A binder for this site on glutathione peroxidase must cover a surface made largely of loops, where aromatic and aliphatic side chains lie among hydroxyls, charges and backbone amides. Burying the nonpolar groups is favorable, but polar groups that lose their water need new partners. All structures and binding outcomes here are computational predictions, not experimental measurements.

The target sequence is MAVKSVHDFTVKNAKGEDVDLSIYKGKTLLIVNVASQCGLTNSNYTELSKLYENYKEKDFEILAFPCNQFGGQEPGDNEQIVEFACTRFKAEYPIFDKIDVNGNNAAPLYKFLKSSKGGFLGSSIKWNFSKFMVDKDGNVVDRYAPTTSPMSIEKDLKKLLGVS

The starting binder is DEERIRELRREEREMAARMSPRRRRLFERGMRELRRQGAEAVKKMSPSELYNYMKTLIAIALDAVREAEEEEAAAR

A model of the two together, with the target as the first chain:
């Protein structure tokens, strides 16, 4: 069966339990690979929390996936990762199981995301805090480089949500 | 920190000048895109934040160029 939507995937939450992404039907999603020890960490987590607070009641969700593939900057286990994000930055959105985003062992979700929207200089994930925007039907509609701040995405998000 | 930022930009230009023409084009294209996408973020940064950000950009661009070159070689 051909995969045509983010909603067709199952991922693992931080406790290792399966989460069928069809539960996110009807929500606009921002999918971000994250790390605790990156030069971009503080600004991104701060702004992700701000973006989430502003739009969490408007059918918006952030799906955060820890990844250690860029500089080894996410070495901790899931519990340490969630504690860091929640206590330091008030991350109230779901943070999932640590995954690979590039290479043979890349999570199937990330293989789909990359095939749906190319980046600069190829489709591979370029660093921590790469971002994908997904519409309410599970279509990947945009991709953002690591240097794109979460709050700079707000204009695109508002268009998808139909708010001003 | 402004002098450190100026020195880092000089180092970036000198590094690019030592690259092969093809690698330099890929690196400069990557840097240009990263800067374009980060333009709003930099407006809020202190000088020391900007310095660390620029170091990260260079690392990302170098890694992206390496991967692009590897993908091209594998496709042949």
């Amino acid at each position: 069966m051909a995969v045509k939507s983010v909603h067709d995937f199952t991922v693992k939450n931080a406790k290792g339990e399966d989460v069928d992404l069809s539960i996110y039907k009807g929500k606009t999603l921002l999918i971000v690979n994250v790390a605790s020890q990156c030069g971009l960490t503080n600004s991104n987590y701060t702004e992700l929390s701000k973006l989430y607070e502003n739009y969490k009641e408007k059918d918006f969700e952030i799906l955060a996936f820890p990844c250690n593939q860029f500089g080894g900057q996410e070495p901790g286990d899931n519990e340490q990762i969630v504690e860091f994000a929640c206590t330091r930055f008030k991350a109230e959105y779901p943070i999932f199981d640590k995954i690979d985003v590039n290479g043979n062992n890349a999570a199937p979700l990330y293989k789909f995301l990359k095939s749906s929207k190319g980046g600069f200089l190829g489709s591979s994930i370029k660093w921590n805090f790469s971002k994908f925007m997904v519409d309410k039907d599970g279509n990947v509609v945009d991709r953002y480089a690591p240097t794109t701040s979460p709050m700079s995405i707000e204009k695109d998000l508002k268009k998808l949500l139909g708010v001003s | 920190d402004e002098e450190r930022i100026r020195e880092l930009r000089r180092e970036e230009r000198e590094m690019a000048a030592r690259m092969s023409p093809r690698r330099r084009r890929l690196f400069e294209r990557g840097m240009r895109e990263l800067r374009r996408q980060g333009a709003e973020a930099v407006k809020k940064m202190s000088p020391s934040e900007l310095y660390n950000y620029m170091k990260t950009l260079i690392a990302i661009a170098l890694d992206a160029v390496r991967e692009a070159e590897e993908e091209e070689a594998a496709a042949r």

The binder meets the target with its second helix (including L34, Q37 and E40) and its third (including Y53, I60 and E67). Each candidate changes the best design so far and is compared with it. Only superior candidates are carried forward.

The first candidate, L34V+A68M, is inferior by the score. Binder L34 originally rests against target F120 and T147, hydrogen bonding to the latter through the backbone, while A68 grazes target L121. The variant has no reliable pose, but the shorter, β-branched valine may fill leucine's space poorly.

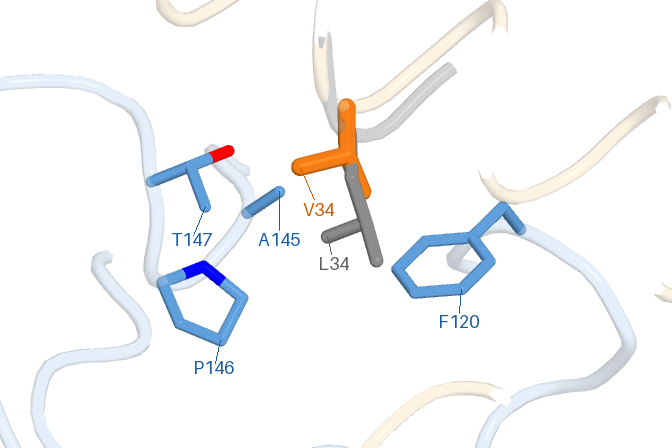
L34V is overlaid on the earlier pose near target F120 and T147, with the old side chain gray, the new one orange and target residues blue. The close-ups each come from a single predicted structure, whose polar contacts are dashed; the text goes by what most predictions agree on, which may be fewer bonds.

E33Q+L34F also scores as inferior. Both original side chains lie against target F120. Glutamine removes a charge and phenylalanine adds a rigid ring, but without a dependable pose their effects cannot be traced.

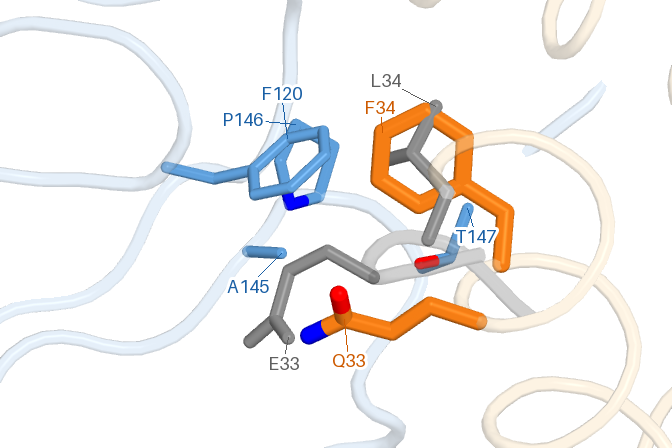
L34F and E33Q are shown with target F120 and T147.

L26Y+G38N is far inferior by the score. These second-helix positions only brush target L121 and T147, respectively. The larger, more polar replacements may lack room, although the model cannot place the variant with confidence.

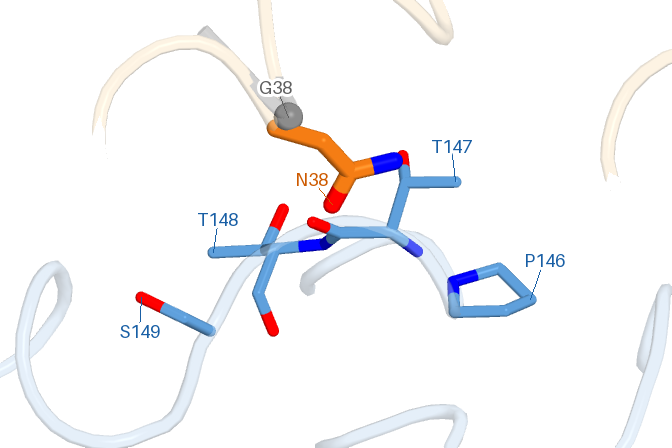
G38N is overlaid on the earlier pose near target P146, T147 and T148.

With E40D+E67Q, the score is superior, and both changes are kept. Binder D40 touches target S152 as the glutamate did, and Q67 retains a hydrogen bond to target S124. An amide can make that bond without a charge, but the preserved contacts do not explain the gain.

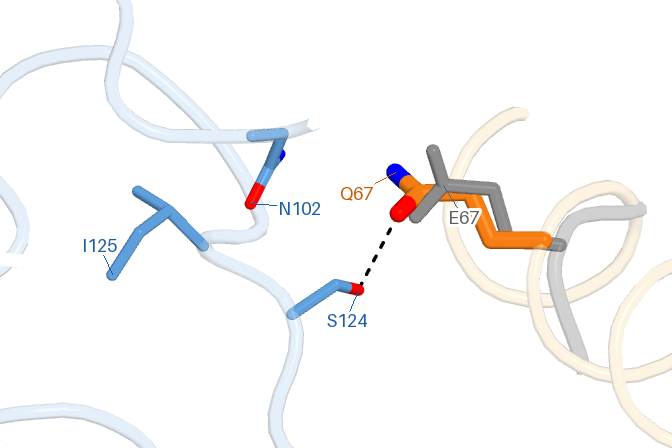
E67Q is shown with target N102, S124 and I125.

Y53L+I60W proves far inferior. In the third helix, Y53 spans target L40 and T147, while I60 sits against target K126, W127 and P146. No trustworthy pose emerges. Leucine may cover too little surface, or tryptophan may crowd an enclosed position.

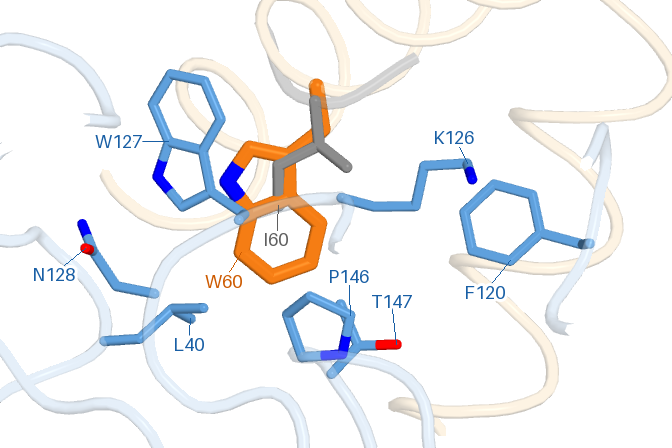
I60W is overlaid on the earlier pose near target K126, W127 and P146.

G30D+Y53S is likewise far inferior by the score, and its pose is uncertain. Binder G30 lies just within reach of target F120 and L121, an unpromising environment for a carboxylate. Serine at 53, like leucine before it, gives up the ring that covers target L40 and T147.

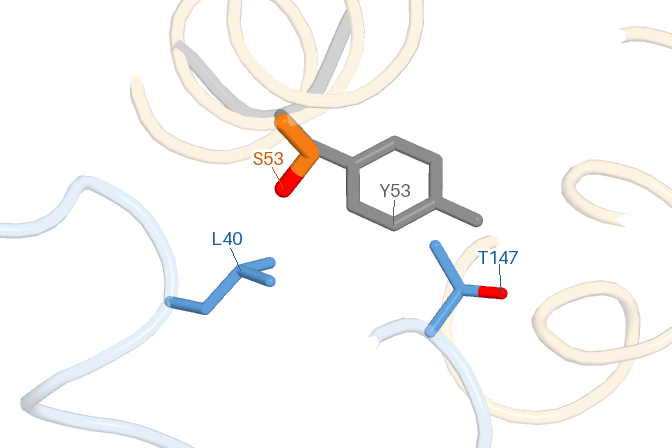
Y53S is overlaid on the earlier pose near target L40 and T147.

Q37S+T56L is far superior by the score and becomes the best design so far. Binder Q37 hydrogen bonds to target T148 and the backbone of A145, whereas the shorter serine bonds to target T147. Leucine at 56 keeps threonine's contact with target L40 and adds G39. The binder loses the salt bridge from K44 to target E47 and the contact of L57 with target T147. A compact polar group and a larger nonpolar one plausibly outweigh these losses, though their shares are unknown.

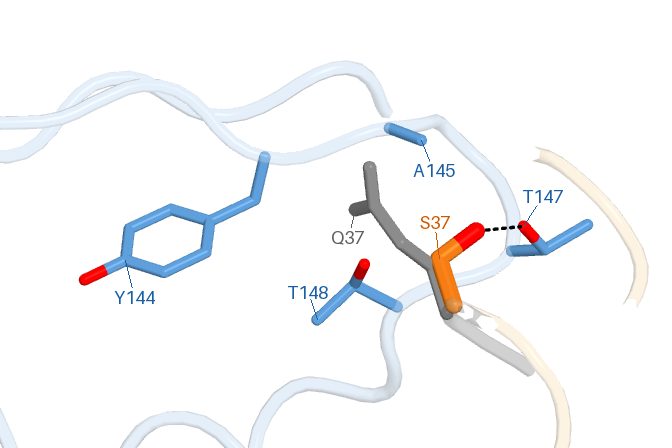
Q37S is shown with target A145, T147 and T148.

The score for S37E+E71R is far inferior. Glutamate at 37 trades the bond to target T147 for contacts with A145 and T148, much like the original glutamine. Arginine at 71, in the third helix, loses glutamate's hydrogen bond to target S124 and finds no lasting partner. Either loss could be responsible.

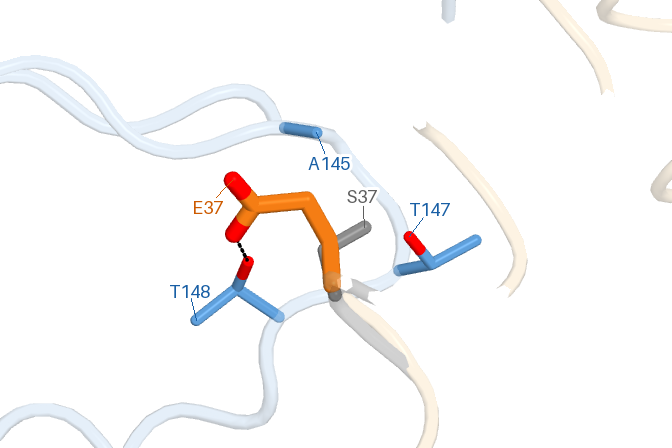
S37E is shown with target A145, T147 and T148.

A59I+D63L is superior, so both third-helix changes join the best design so far. Isoleucine reaches target W127, where alanine had no stable contact. Leucine keeps aspartate's contact with W127 and adds target F70. Covering aromatic rings with hydrocarbon is a plausible source of the gain. Elsewhere, binder K44 regains its salt bridge, while Q67 loses a hydrogen bond to target N102.

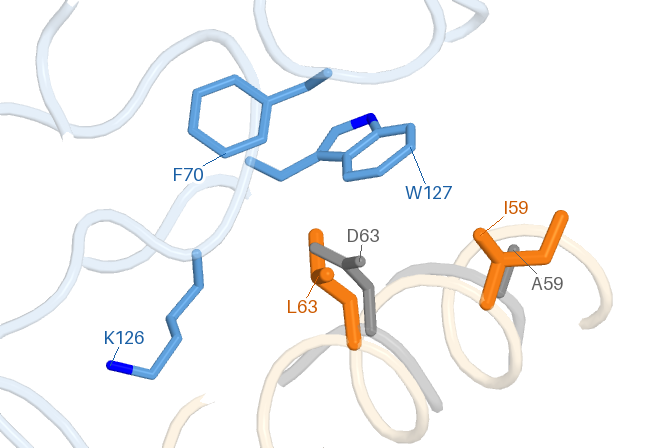
D63L and A59I are shown with target F70, K126 and W127.

L26F+A64Y comes out far inferior by the score. In the best design so far, L26 touches target L121, and A64 nestles against target F120 and K126. The variant's pose is unresolved, but a tyrosine ring may not fit where a methyl group already makes contact.

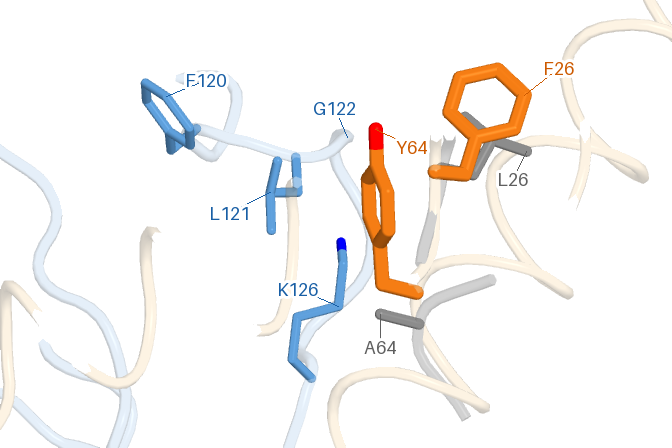
A64Y and L26F are shown with target F120, L121 and K126.

I5V+L63E leaves the score essentially unchanged and is not kept. Position 5, in the first helix, has no steady target contact with either residue. Glutamate at 63 still touches target W127 but loses F70. That contact therefore seems dispensable, hinting that I59 supplies much of the earlier gain.

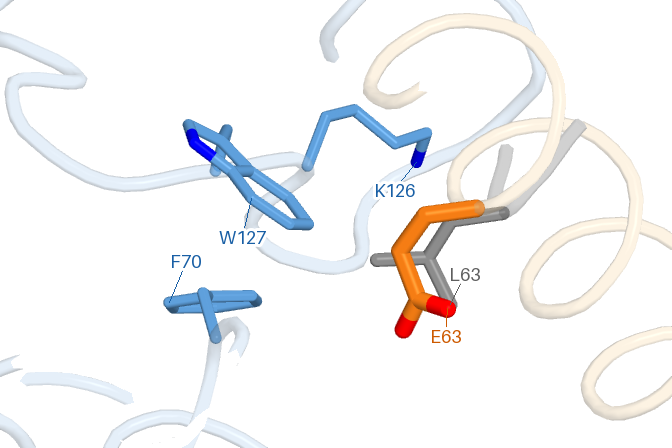
L63E is shown with target F70, K126 and W127.

L34Y+V65L is far inferior. Tyrosine at 34 lies against target A145 and T147, giving up leucine's contact with F120 and the backbone hydrogen bond. Position 65 grazes target L121 either way. Binder A64 also loses target F120, suggesting that the ring disturbs the fit around that residue.

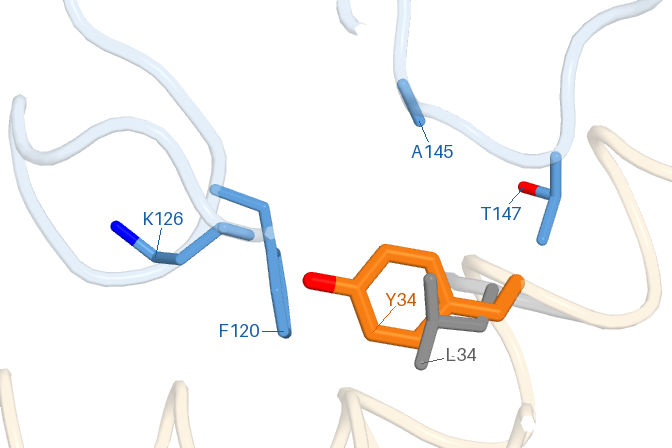
L34Y is shown with target F120, A145 and T147.

S37Q+I60T, too, is far inferior by the score. Glutamine recovers its bonds to target A145 and T148 at the expense of serine's bond to T147. The smaller, polar threonine touches target K126 in place of W127. More hydrogen bonds evidently do not guarantee stronger predicted binding.

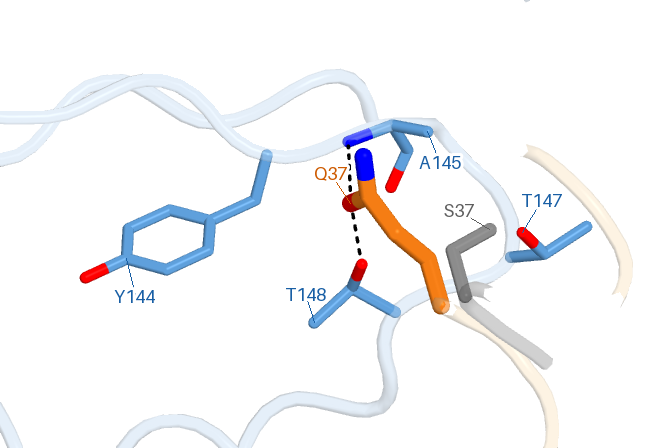
S37Q is shown with target A145, T147 and T148.

For L34F+V65A, the result is far inferior. Phenylalanine keeps the backbone bond and touches target K126, A145 and T147, while alanine at 65 loses a marginal contact with target L121. As with tyrosine, binder positions 34 and 64 both lose target F120, again suggesting that leucine has the better shape.

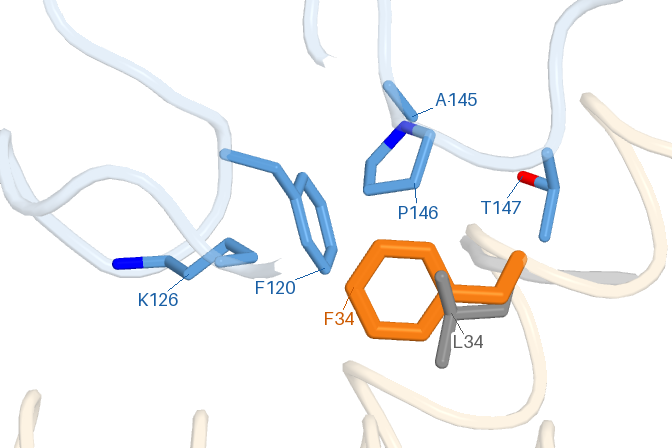
L34F is shown with target F120, K126, A145 and T147.

L63E+A68V is about level by the score and is set aside. Glutamate again retains target W127 without F70, and valine meets target L121 as alanine does. Both third-helix positions appear to allow some variation.

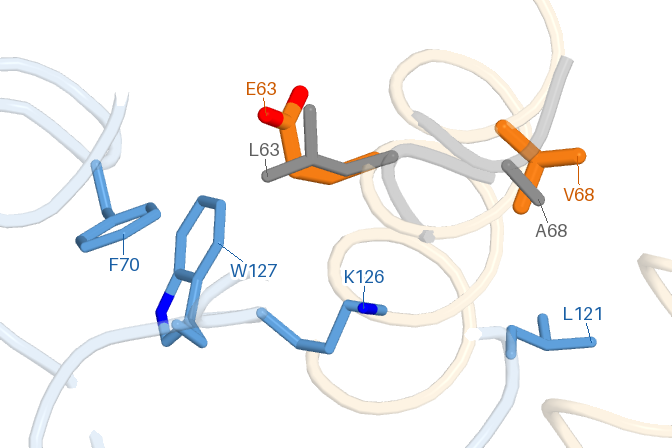
L63E and A68V are shown with target F70, L121 and W127.

A41I+L56N scores as far inferior. Position 41, in the second helix, only skims target T147 before and after. Leucine at 56 now bridges target L40 and W127, whereas asparagine merely brushes target G39. Losing this nonpolar bridge is the likelier cause.

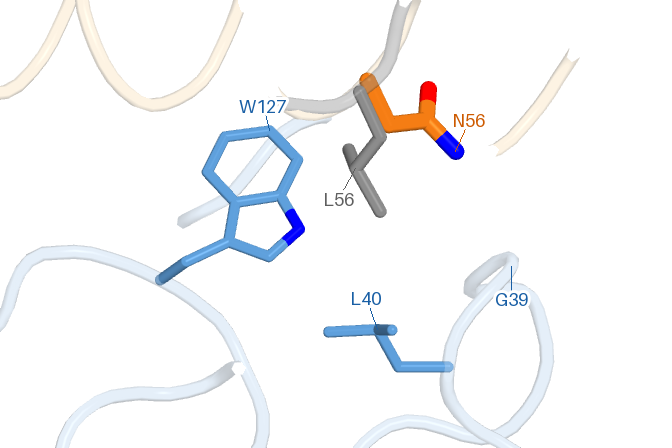
L56N is shown with target G39, L40 and W127.

S37T+V65Y is far inferior by the score, with no convincing pose. Threonine retains the hydroxyl that serine offers target T147, but its added methyl may crowd the site. The large ring replacing V65, near target L121, could equally be at fault.

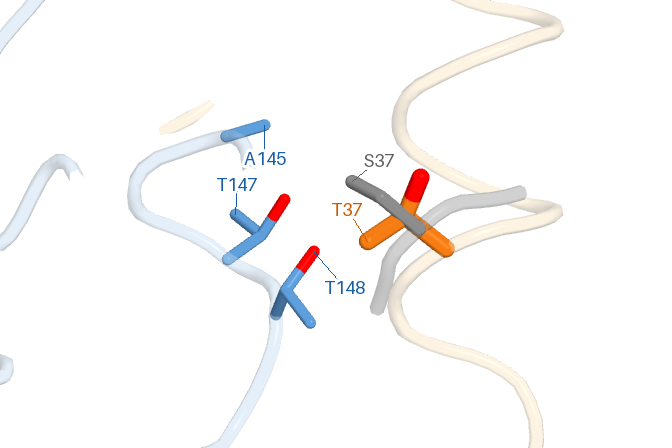
S37T is overlaid on the earlier pose near target A145, T147 and T148.

L56M+L57F is inferior. Methionine preserves the contacts with target L40 and W127, and phenylalanine presses on target T147, which L57 only grazes. Binder Y53 gains a hydrogen bond to the backbone of target T147, but K44 loses its salt bridge. That bridge was also lost in a superior candidate, so the contacts give no clear explanation.

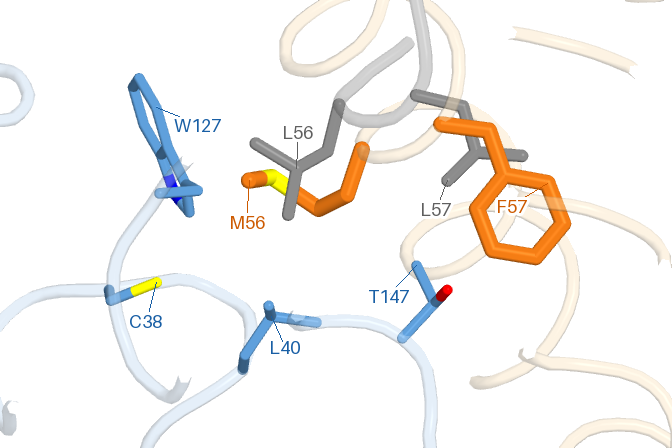
L56M and L57F are shown with target L40, W127 and T147.

The best design overall carries Q37S+E40D+T56L+A59I+D63L+E67Q. It is far superior to the start by the score, and its interface is predicted with confidence.

Its sequence is DEERIRELRREEREMAARMSPRRRRLFERGMRELRRSGADAVKKMSPSELYNYMKLLIIIALLAVRQAEEEEAAAR

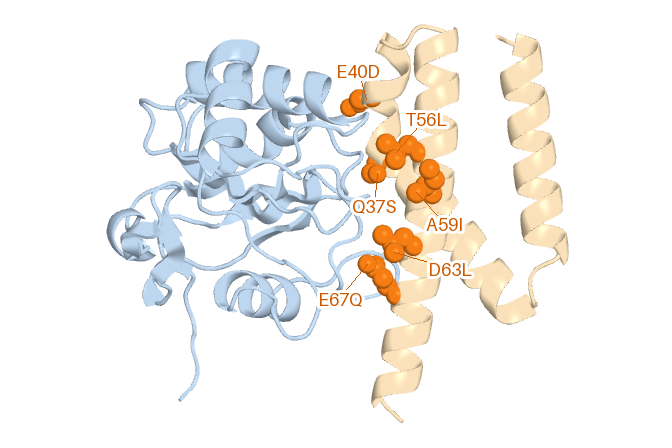
The final complex shows the target in pale blue and the binder in pale orange, with side chains that differ from the start as orange spheres.

The predictions favor a binder that surrounds target W127 with aliphatic side chains at 56, 59 and 60, with L56 and the ring of Y53 covering target L40. They favor leucine at 34 and a small alanine at 64 against target F120, and serine at 37 for a hydrogen bond to target T147. Polar Q67 and E71 meet the target loop at S124 and I125, while position 63 accepts leucine or glutamate.

The predictions disfavor rings at 34 and 64, anything tried at 37 that is larger than serine, and small polar residues at 53, 56 and 60. Because changes come in pairs, each preference is an inference, best supported at 34 and 37, where several different replacements point the same way.